A minibinder for a DinB-like domain-containing protein, step by step

The surface this binder covers on its target, a DinB-like domain-containing protein, is part helix and part loop. The helices present a group of histidines alongside charged and hydrophobic side chains, while the loops are rich in tryptophan, tyrosine and proline. All structures here are predicted, and every outcome is computed from their interfaces rather than measured.

Target sequence: MERAQLVKHLMGGEAFMPIDKVLKEVSFDKIGERLHGLPYSFYEVFYHITYTQKDILDYITLDDYKTPKWPEGYWDKKRSPKTKEEWEELKSNFFKERQDLAAYILNENNDLNKPVKNSEDHTLLRELLLVVEHNAYHTGQLILLLRLLGDH

Starting binder, 90 residues: GITREDLVEALELIKEMAELFDFLKNEEGKVSKRDLRMAISDEFPHELEEFLSLVVDEIESSGFSNNLTADEFEEIMEAAYEKLQELANQ

The two are predicted to dock like this:
């Protein structure tokens, strides 16, 4: 029950608009716009969400976890993908990696109250809540960007 | 290249990062290297990236334990600033 509830919150949509719907609403031709002096576009925020989710998943699951190089990865250098195919691939990676994280949560052999491999202090539960919080935090930014773009 | 304006901006970022540390610190007054790296990334998108890269590199390469004190983080930021100054003089 606890694990199933964590997965529901990871997917979103319990009481607030899930990122899945936000991604369906945005127009490809608008995702690279940085509006009103903001330091990022819709694409850049979503890239950041995806990268951070993967970084946390790797931190939890990999024996040979390596700290990502900065600024490479956390914020893409591009304001938008080069092609629509790159955009679709980024979305596909996000959903696949979210599903991988969900599968890890549902595996009862993974102790929620134990520190993850790569930490002395951070429990699996703490890391999972961090992903949930970070995704929700930035989905709010994506919704605001959609409204500014006229797509919401 | 690195300008005098970049050096001034870096000093302002040091102040902001010290405030970020103070907000994030746990009951022991510490923040993990990993949490600092993530928080810096999330808080300062596209801001003076060369300097912040030096700070993150210094966090990761420092001989300090994984959970940093405020004084240890200050030493890290000072070391990164010195490296930025060296680049400005090239």
């Amino acid at each position: 029950m606890e694990r199933a509830q964590l997965v529901k919150h990871l997917m979103g949509g319990e009481a607030f608009m899930p990122i899945d719907k936000v991604l369906k609403e945005v127009s490809f031709d608008k995702i690279g716009e940085r509006l009103h002096g903001l330091p990022y576009s819709f694409y850049e925020v979503f890239y950041h969400i995806t990268y951070t989710q993967k970084d946390i998943l790797d931190y939890i699951t990999l024996d040979d976890y390596k700290t990502p190089k900065w600024p490479e990865g956390y914020w893409d250098k591009k304001r938008s993908p080069k092609t629509k195919e790159e955009w679709e691939e980024l979305k596909s990676n996000f959903f696949k990696e979210r599903q991988d994280l969900a599968a890890y949560i549902l595996n009862e052999n993974n102790d929620l109250n134990k520190p993850v491999k790569n930490s002395e202090d951070h429990t699996l539960l703490r890391e999972l809540l961090l992903v949930v919080e970070h995704n929700a935090y930035h989905t709010g930014q994506l919704i605001l960007l959609l409204r500014l773009l006229g797509d919401h | 290249g690195i300008t005098r304006e970049d050096l001034v901006e870096a000093l302002e970022l040091i102040k902001e990062m010290a405030e970020l540390f103070d907000f994030l610190k746990n009951e022991e007054g510490k923040v993990s290297k990993r949490d600092l790296r993530m928080a810096i990334s999330d808080e300062f998108p596209h801001e003076l990236e060369e300097f912040l890269s030096l700070v993150v590199d210094e966090i990761e390469s420092s001989g300090f334990s994984n959970n940093l004190t405020a004084d240890e983080f200050e030493e890290i930021m000072e070391a990164a600033y010195e490296k930025l100054q060296e680049l400005a003089n090239q």

The binder meets the target mainly through its second and third helices and the loop between them. Each step mutates the best design so far and is compared with it.

Step 1 is Arg34His + Met38Ile + His46Gly. On the binder's second helix, Arg34 lies against target Tyr59 and forms a salt bridge with Glu127, close to the like-charged Arg126, while Met38 touches target Ile56 and Leu130. Binder His46, in the following loop, hydrogen-bonds to target Glu44. The combination is predicted to bind better and is carried forward. His34 hydrogen-bonds to target Asp55 and rests against Ile56 and Tyr59, Ile38 keeps the Ile56 contact, and Gly46 has no stable partner. Binder Ser41 also gains a hydrogen bond to target Trp75. Relief of charge repulsion may help, but the credit cannot be divided among the mutations.

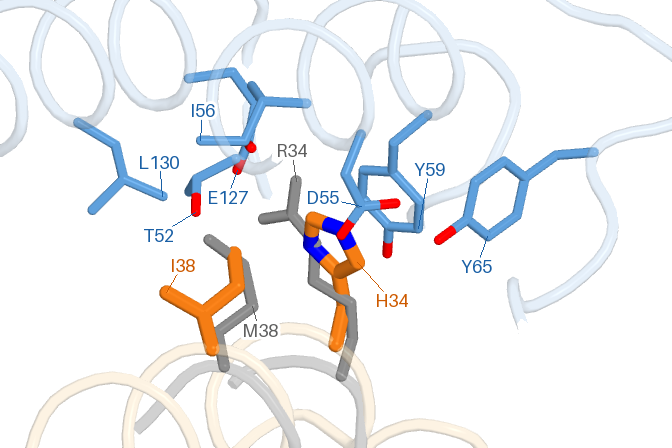
Arg34His and Met38Ile, with old side chains in gray, new ones in orange, and target residues including Asp55, Ile56 and Tyr59 in blue. Only one of the repeated predictions is pictured each time, with dashes for its possible hydrogen bonds; a bond that most other predictions lack is treated as absent in the text.

Step 2, Glu49Ser, changes a third-helix residue that touches target Pro71 and forms a salt bridge with Lys77. The design ranks worse, so Glu49 stays. Serine makes no lasting contact with the target, probably because it is too short, and it has no charge to offer the lysine. A new contact between binder Pro45 and target Pro39 does not appear to compensate.

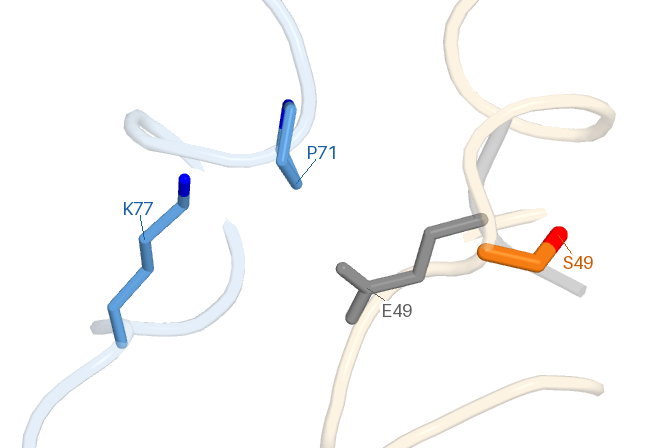
Glu49Ser with target Pro71 and Lys77.

Step 3 is Ile38Ala, where the isoleucine leans on target Ile56. This mutation is expected to reduce affinity sharply and is dropped. Alanine only grazes target Tyr74, and binder His34 loses its own contact with Ile56. The larger side chain likely holds a small hydrophobic cluster together, so trimming it also costs a neighbor one helical turn away.

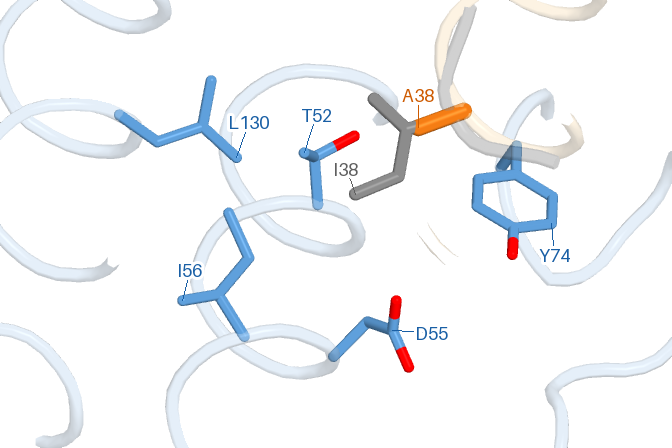
Ile38Ala with target Ile56, Tyr74 and Leu130.

Step 4, Ser41Ala, alters a second-helix serine that touches target Tyr74 and hydrogen-bonds to Trp75, both through a backbone bond and through the bond gained earlier. The mutation is predicted to be beneficial and joins the best design so far. Ala41 retains the backbone bond and the Tyr74 contact while adding contact with target Trp70. Among these aromatic rings a methyl group plausibly fits better than a hydroxyl, which must shed water to be buried.

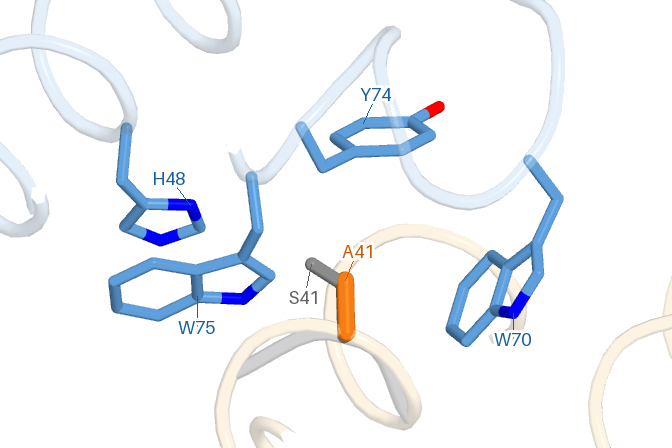
Ser41Ala with target His48, Trp70, Tyr74 and Trp75.

Step 5 is His34Asp. At this point the histidine hydrogen-bonds to target Asp55 and nestles against it, Ile56, Tyr59 and Tyr65. By the model, the variant is far less likely to bind, and His34 is retained. The binder cannot be placed reliably, so there are no new contacts to inspect. Repulsion is a reasonable guess, since a carboxylate here would face target Asp55, with Glu127 nearby.

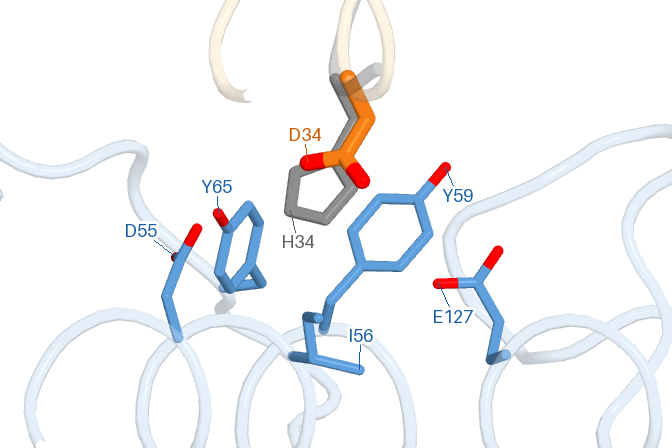
His34Asp with target Asp55, Ile56, Tyr59 and Glu127.

In step 6, Leu52Arg replaces a third-helix leucine that lies against target Trp70. The design is predicted to bind worse and is set aside. Arginine still reaches Trp70, and binder Ile38 gains contact with target Tyr74, so the contacts alone do not explain the result. A flexible, charged side chain may be a poorer cover for this ring than leucine.

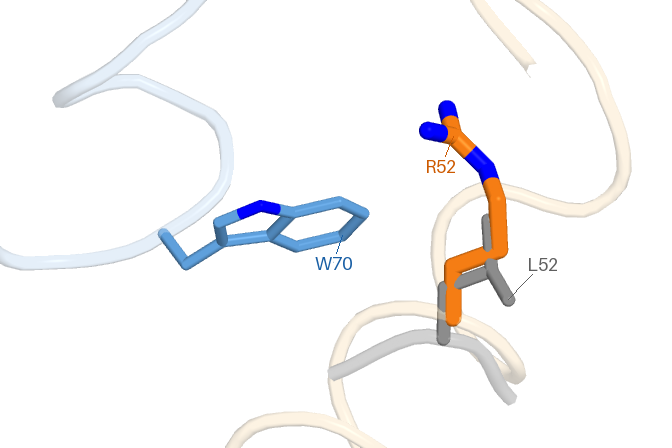
Leu52Arg with target Trp70.

Step 7 combines Lys15Glu + Leu52Met + Glu60Asn. Lys15, on the first helix, has no persistent contact with the target; on the third helix, Leu52 touches target Trp70 and Glu60 touches target Thr67. The combination ranks worse, and none of it is kept. Glu15 likewise finds no partner, Met52 still meets Trp70, and Asn60 adds a hydrogen bond to its contact with Thr67. Nothing in these contacts accounts for the decline, and any of the mutations could be responsible.

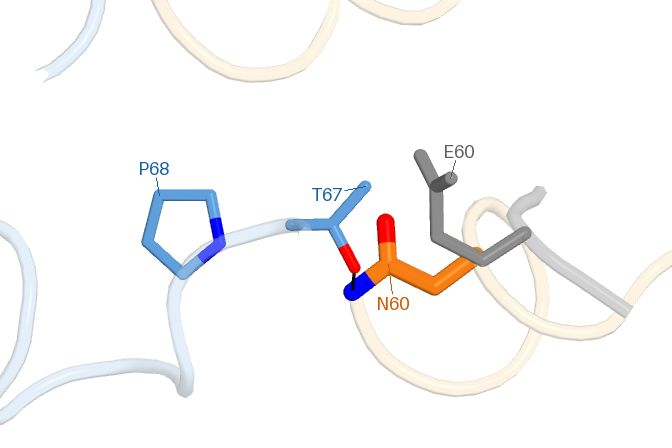
Glu60Asn with target Thr67 and Pro68.

Step 8 is Ala41Leu. The alanine sits against target Trp70 and Tyr74, with a backbone hydrogen bond to Trp75. The mutation is predicted to be strongly deleterious and is discarded. Leucine touches target Tyr51 and Trp70 but loses Tyr74 and the backbone bond, and binder Ile40 loses its contact with Trp70. Binder Arg37 gains a salt bridge to target Asp55 and binder Glu49 reaches Trp75, yet the likely overriding effect is that the extra bulk unseats the helix from the aromatic loop.

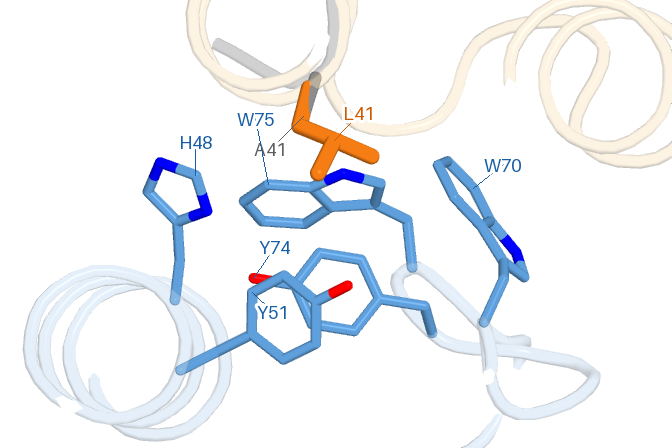
Ala41Leu with target Tyr51, Trp70, Tyr74 and Trp75.

Step 9, Asp35Ser, changes a second-helix aspartate that forms a salt bridge with target Arg126 while lying near the like-charged Glu127. The design is predicted to bind far worse, so Asp35 remains. Serine still hydrogen-bonds to Arg126, but without a charge. This suggests that the attraction to the arginine is worth considerably more than any repulsion from the glutamate costs.

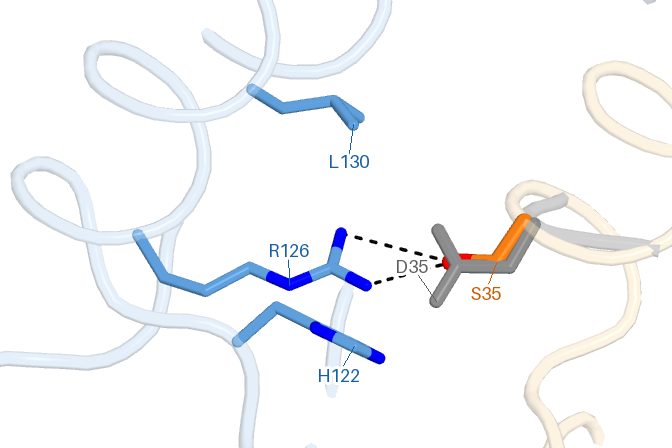
Asp35Ser with target His122, Arg126 and Leu130.

Step 10 is Glu60Asp, at a glutamate that currently rests against target Thr67. The mutation is expected to enhance affinity and is carried forward. Asp60 both touches Thr67 and hydrogen-bonds to it. Being one methylene shorter, it may hold the same charge in place with less loss of flexibility. The bond is probably not the whole explanation, since Glu60 makes one in the starting design, as does Asn60 in step 7.

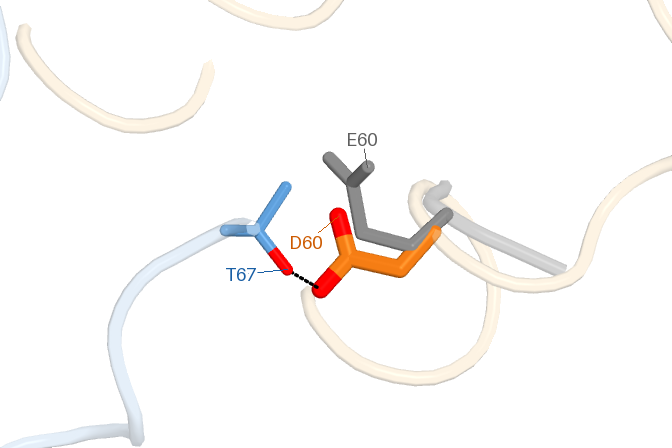
Glu60Asp with target Thr67.

Step 11, Ala41Tyr, returns to the alanine beside target Trp70 and Tyr74, with its backbone bond to Trp75. The variant ranks far worse and is not kept. Tyrosine reaches target His48, Tyr51, Trp70 and Pro71, but the Tyr74 contact and backbone bond disappear. Binder Arg37 also loses its hold on target Tyr74 and its hydrogen bond to the Pro68 backbone. As with leucine, a large side chain seems to find new partners at the expense of the surrounding fit.

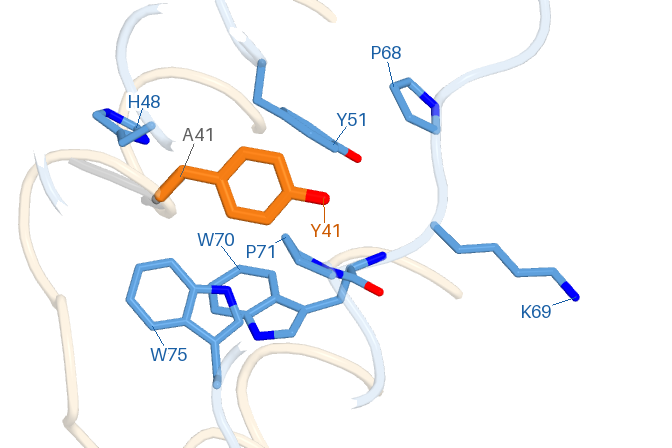
Ala41Tyr with target His48, Tyr51, Trp70 and Pro71.

Step 12 is Ser32Leu, in the loop before the second helix, where serine only brushes target His122. By the model, this design is less likely to bind, and Ser32 stays. Leucine settles against His122, and hydrogen bonds appear from binder His34, Asp35 and Asn67 to target Tyr65, His122 and Asp121, respectively. Binder Arg37, however, no longer lies against target Tyr74. That loss may matter, but the contacts offer no clear explanation.

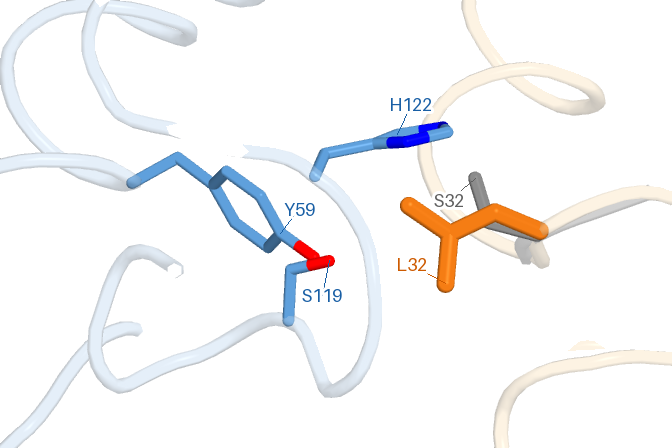
Ser32Leu with target Tyr59, Ser119 and His122.

In step 13, Ala41Gly replaces the alanine that contacts target Trp70 and Tyr74 and makes the backbone bond to Trp75. This is expected to reduce affinity greatly, and alanine is retained. Glycine preserves the backbone bond but loses both ring contacts. The methyl group probably fills a small space between the rings, and glycine may also destabilize the helix.

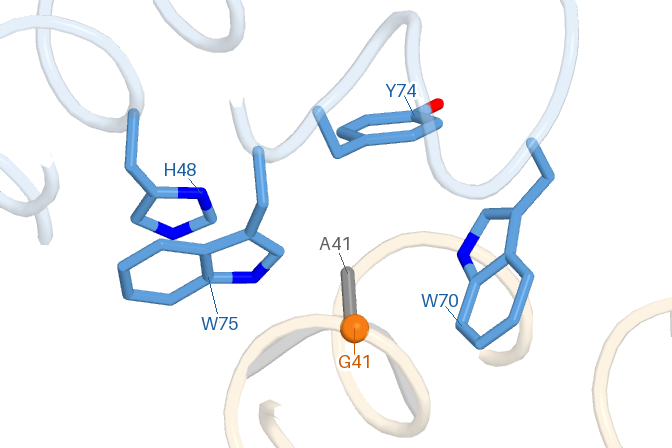
Ala41Gly with target Trp70, Tyr74 and Trp75.

Step 14 combines Asn26Thr + His34Lys + Asp42Glu. Asn26, in a binder loop, has only glancing contact with target Asp121. His34 hydrogen-bonds to target Asp55 and touches Ile56 and Tyr59, while Asp42, on the second helix, hydrogen-bonds to target His48, His134 and His138. The design is predicted to bind far worse and is dropped. No dependable arrangement of the complex emerges. Lysine may lack the fit of the histidine ring, or glutamate may be too long for the target's histidine cluster, but this step cannot separate the causes.

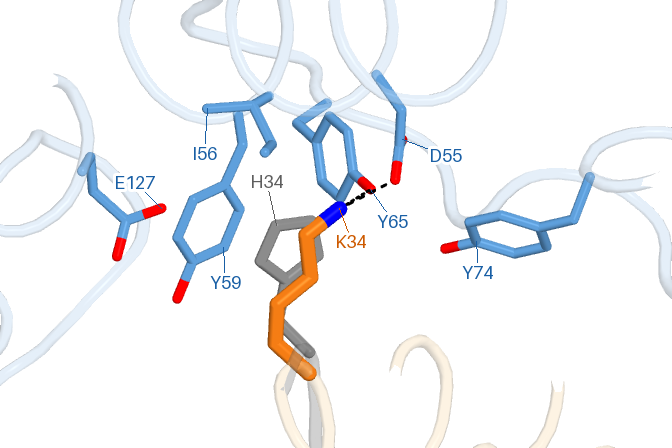
His34Lys with target Asp55, Ile56, Tyr59 and Glu127.

Step 15 is Pro45Gly, in the loop after the second helix, where proline lies against target Tyr40 and Trp75. The mutation is predicted to be highly deleterious, so Pro45 stays. Glycine keeps only a faint contact with Trp75. Proline's ring pairs well with aromatic faces and restrains the backbone, and glycine probably gives up both advantages.

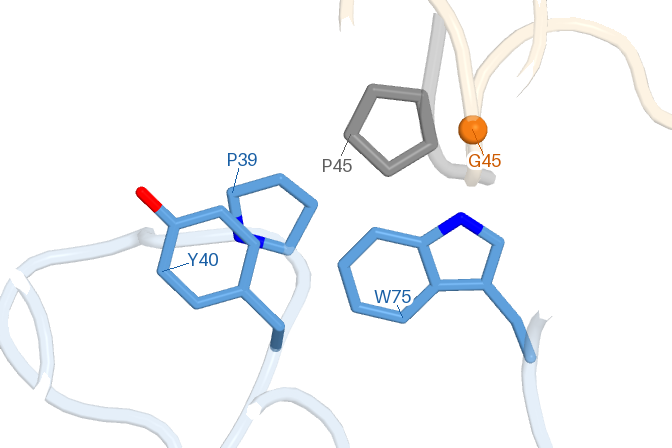
Pro45Gly with target Pro39, Tyr40 and Trp75.

Step 16, His34Tyr, replaces the histidine that hydrogen-bonds to target Asp55 and touches Ile56 and Tyr59. The design ranks worse and is not adopted. Tyrosine keeps Tyr59, reaches target His122, Glu127 and Leu130, and hydrogen-bonds to Glu127. Binder Ser32 gains a hydrogen bond to His122, and binder Asp35 is no longer close to Glu127. However, the Asp55 bond is gone, and neither Tyr34 nor binder Ile38 contacts Ile56. The larger ring appears to trade a well-fitting site for a less favorable one.

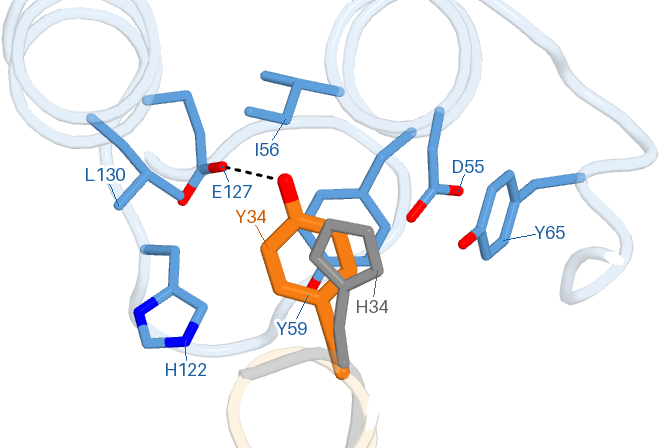
His34Tyr with target Asp55, Ile56, Tyr59, His122 and Glu127.

The best design overall is the one from step 10, carrying Arg34His + Met38Ile + Ser41Ala + His46Gly + Glu60Asp. It ranks far better than the starting binder, and its interface is predicted with confidence.

Final sequence: GITREDLVEALELIKEMAELFDFLKNEEGKVSKHDLRIAIADEFPGELEEFLSLVVDEIDSSGFSNNLTADEFEEIMEAAYEKLQELANQ

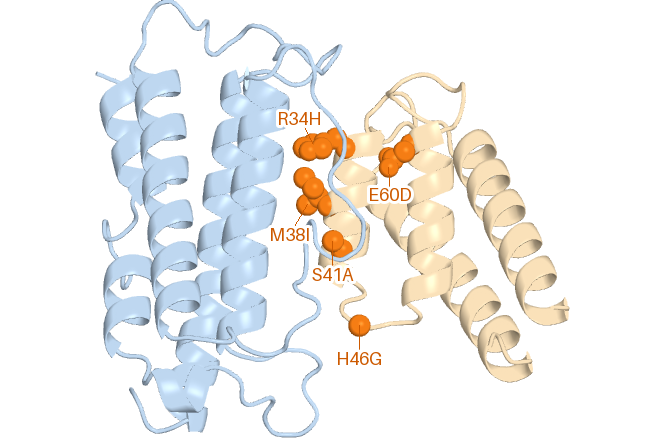
The final complex, with the target in pale blue, the binder in pale orange, and side chains that differ from the start as orange spheres.

The predictions favor a binder whose second helix carries the interface with closely sized side chains. At binder position 34 they prefer histidine, which bonds to target Asp55 while touching Ile56 and Tyr59. Position 35 favors a negative charge facing target Arg126, and position 38 a substantial hydrophobic residue such as isoleucine against target Ile56. Position 41 favors alanine between target Trp70 and Tyr74: serine ranks worse, and glycine, leucine and tyrosine far worse. In the final model, binder Arg37 and Ile40 also engage the target's aromatic loop and binder Asp42 its histidine cluster, although none is tested alone.

Beyond that helix, the predictions favor Pro45 against target Tyr40 and Trp75, Glu49 near target Pro71, and Asp60 at target Thr67. Leu52 covers target Trp70, together with the untested binder Val56. The changes to avoid are aspartate or tyrosine at binder position 34, added bulk at 41, arginine at 52, leucine at 32, and cutting back the side chains at 35, 38, 45 or 49. On this surface, extra contacts often fail to improve predicted binding when they displace those around target Ile56, Tyr74 and Trp75.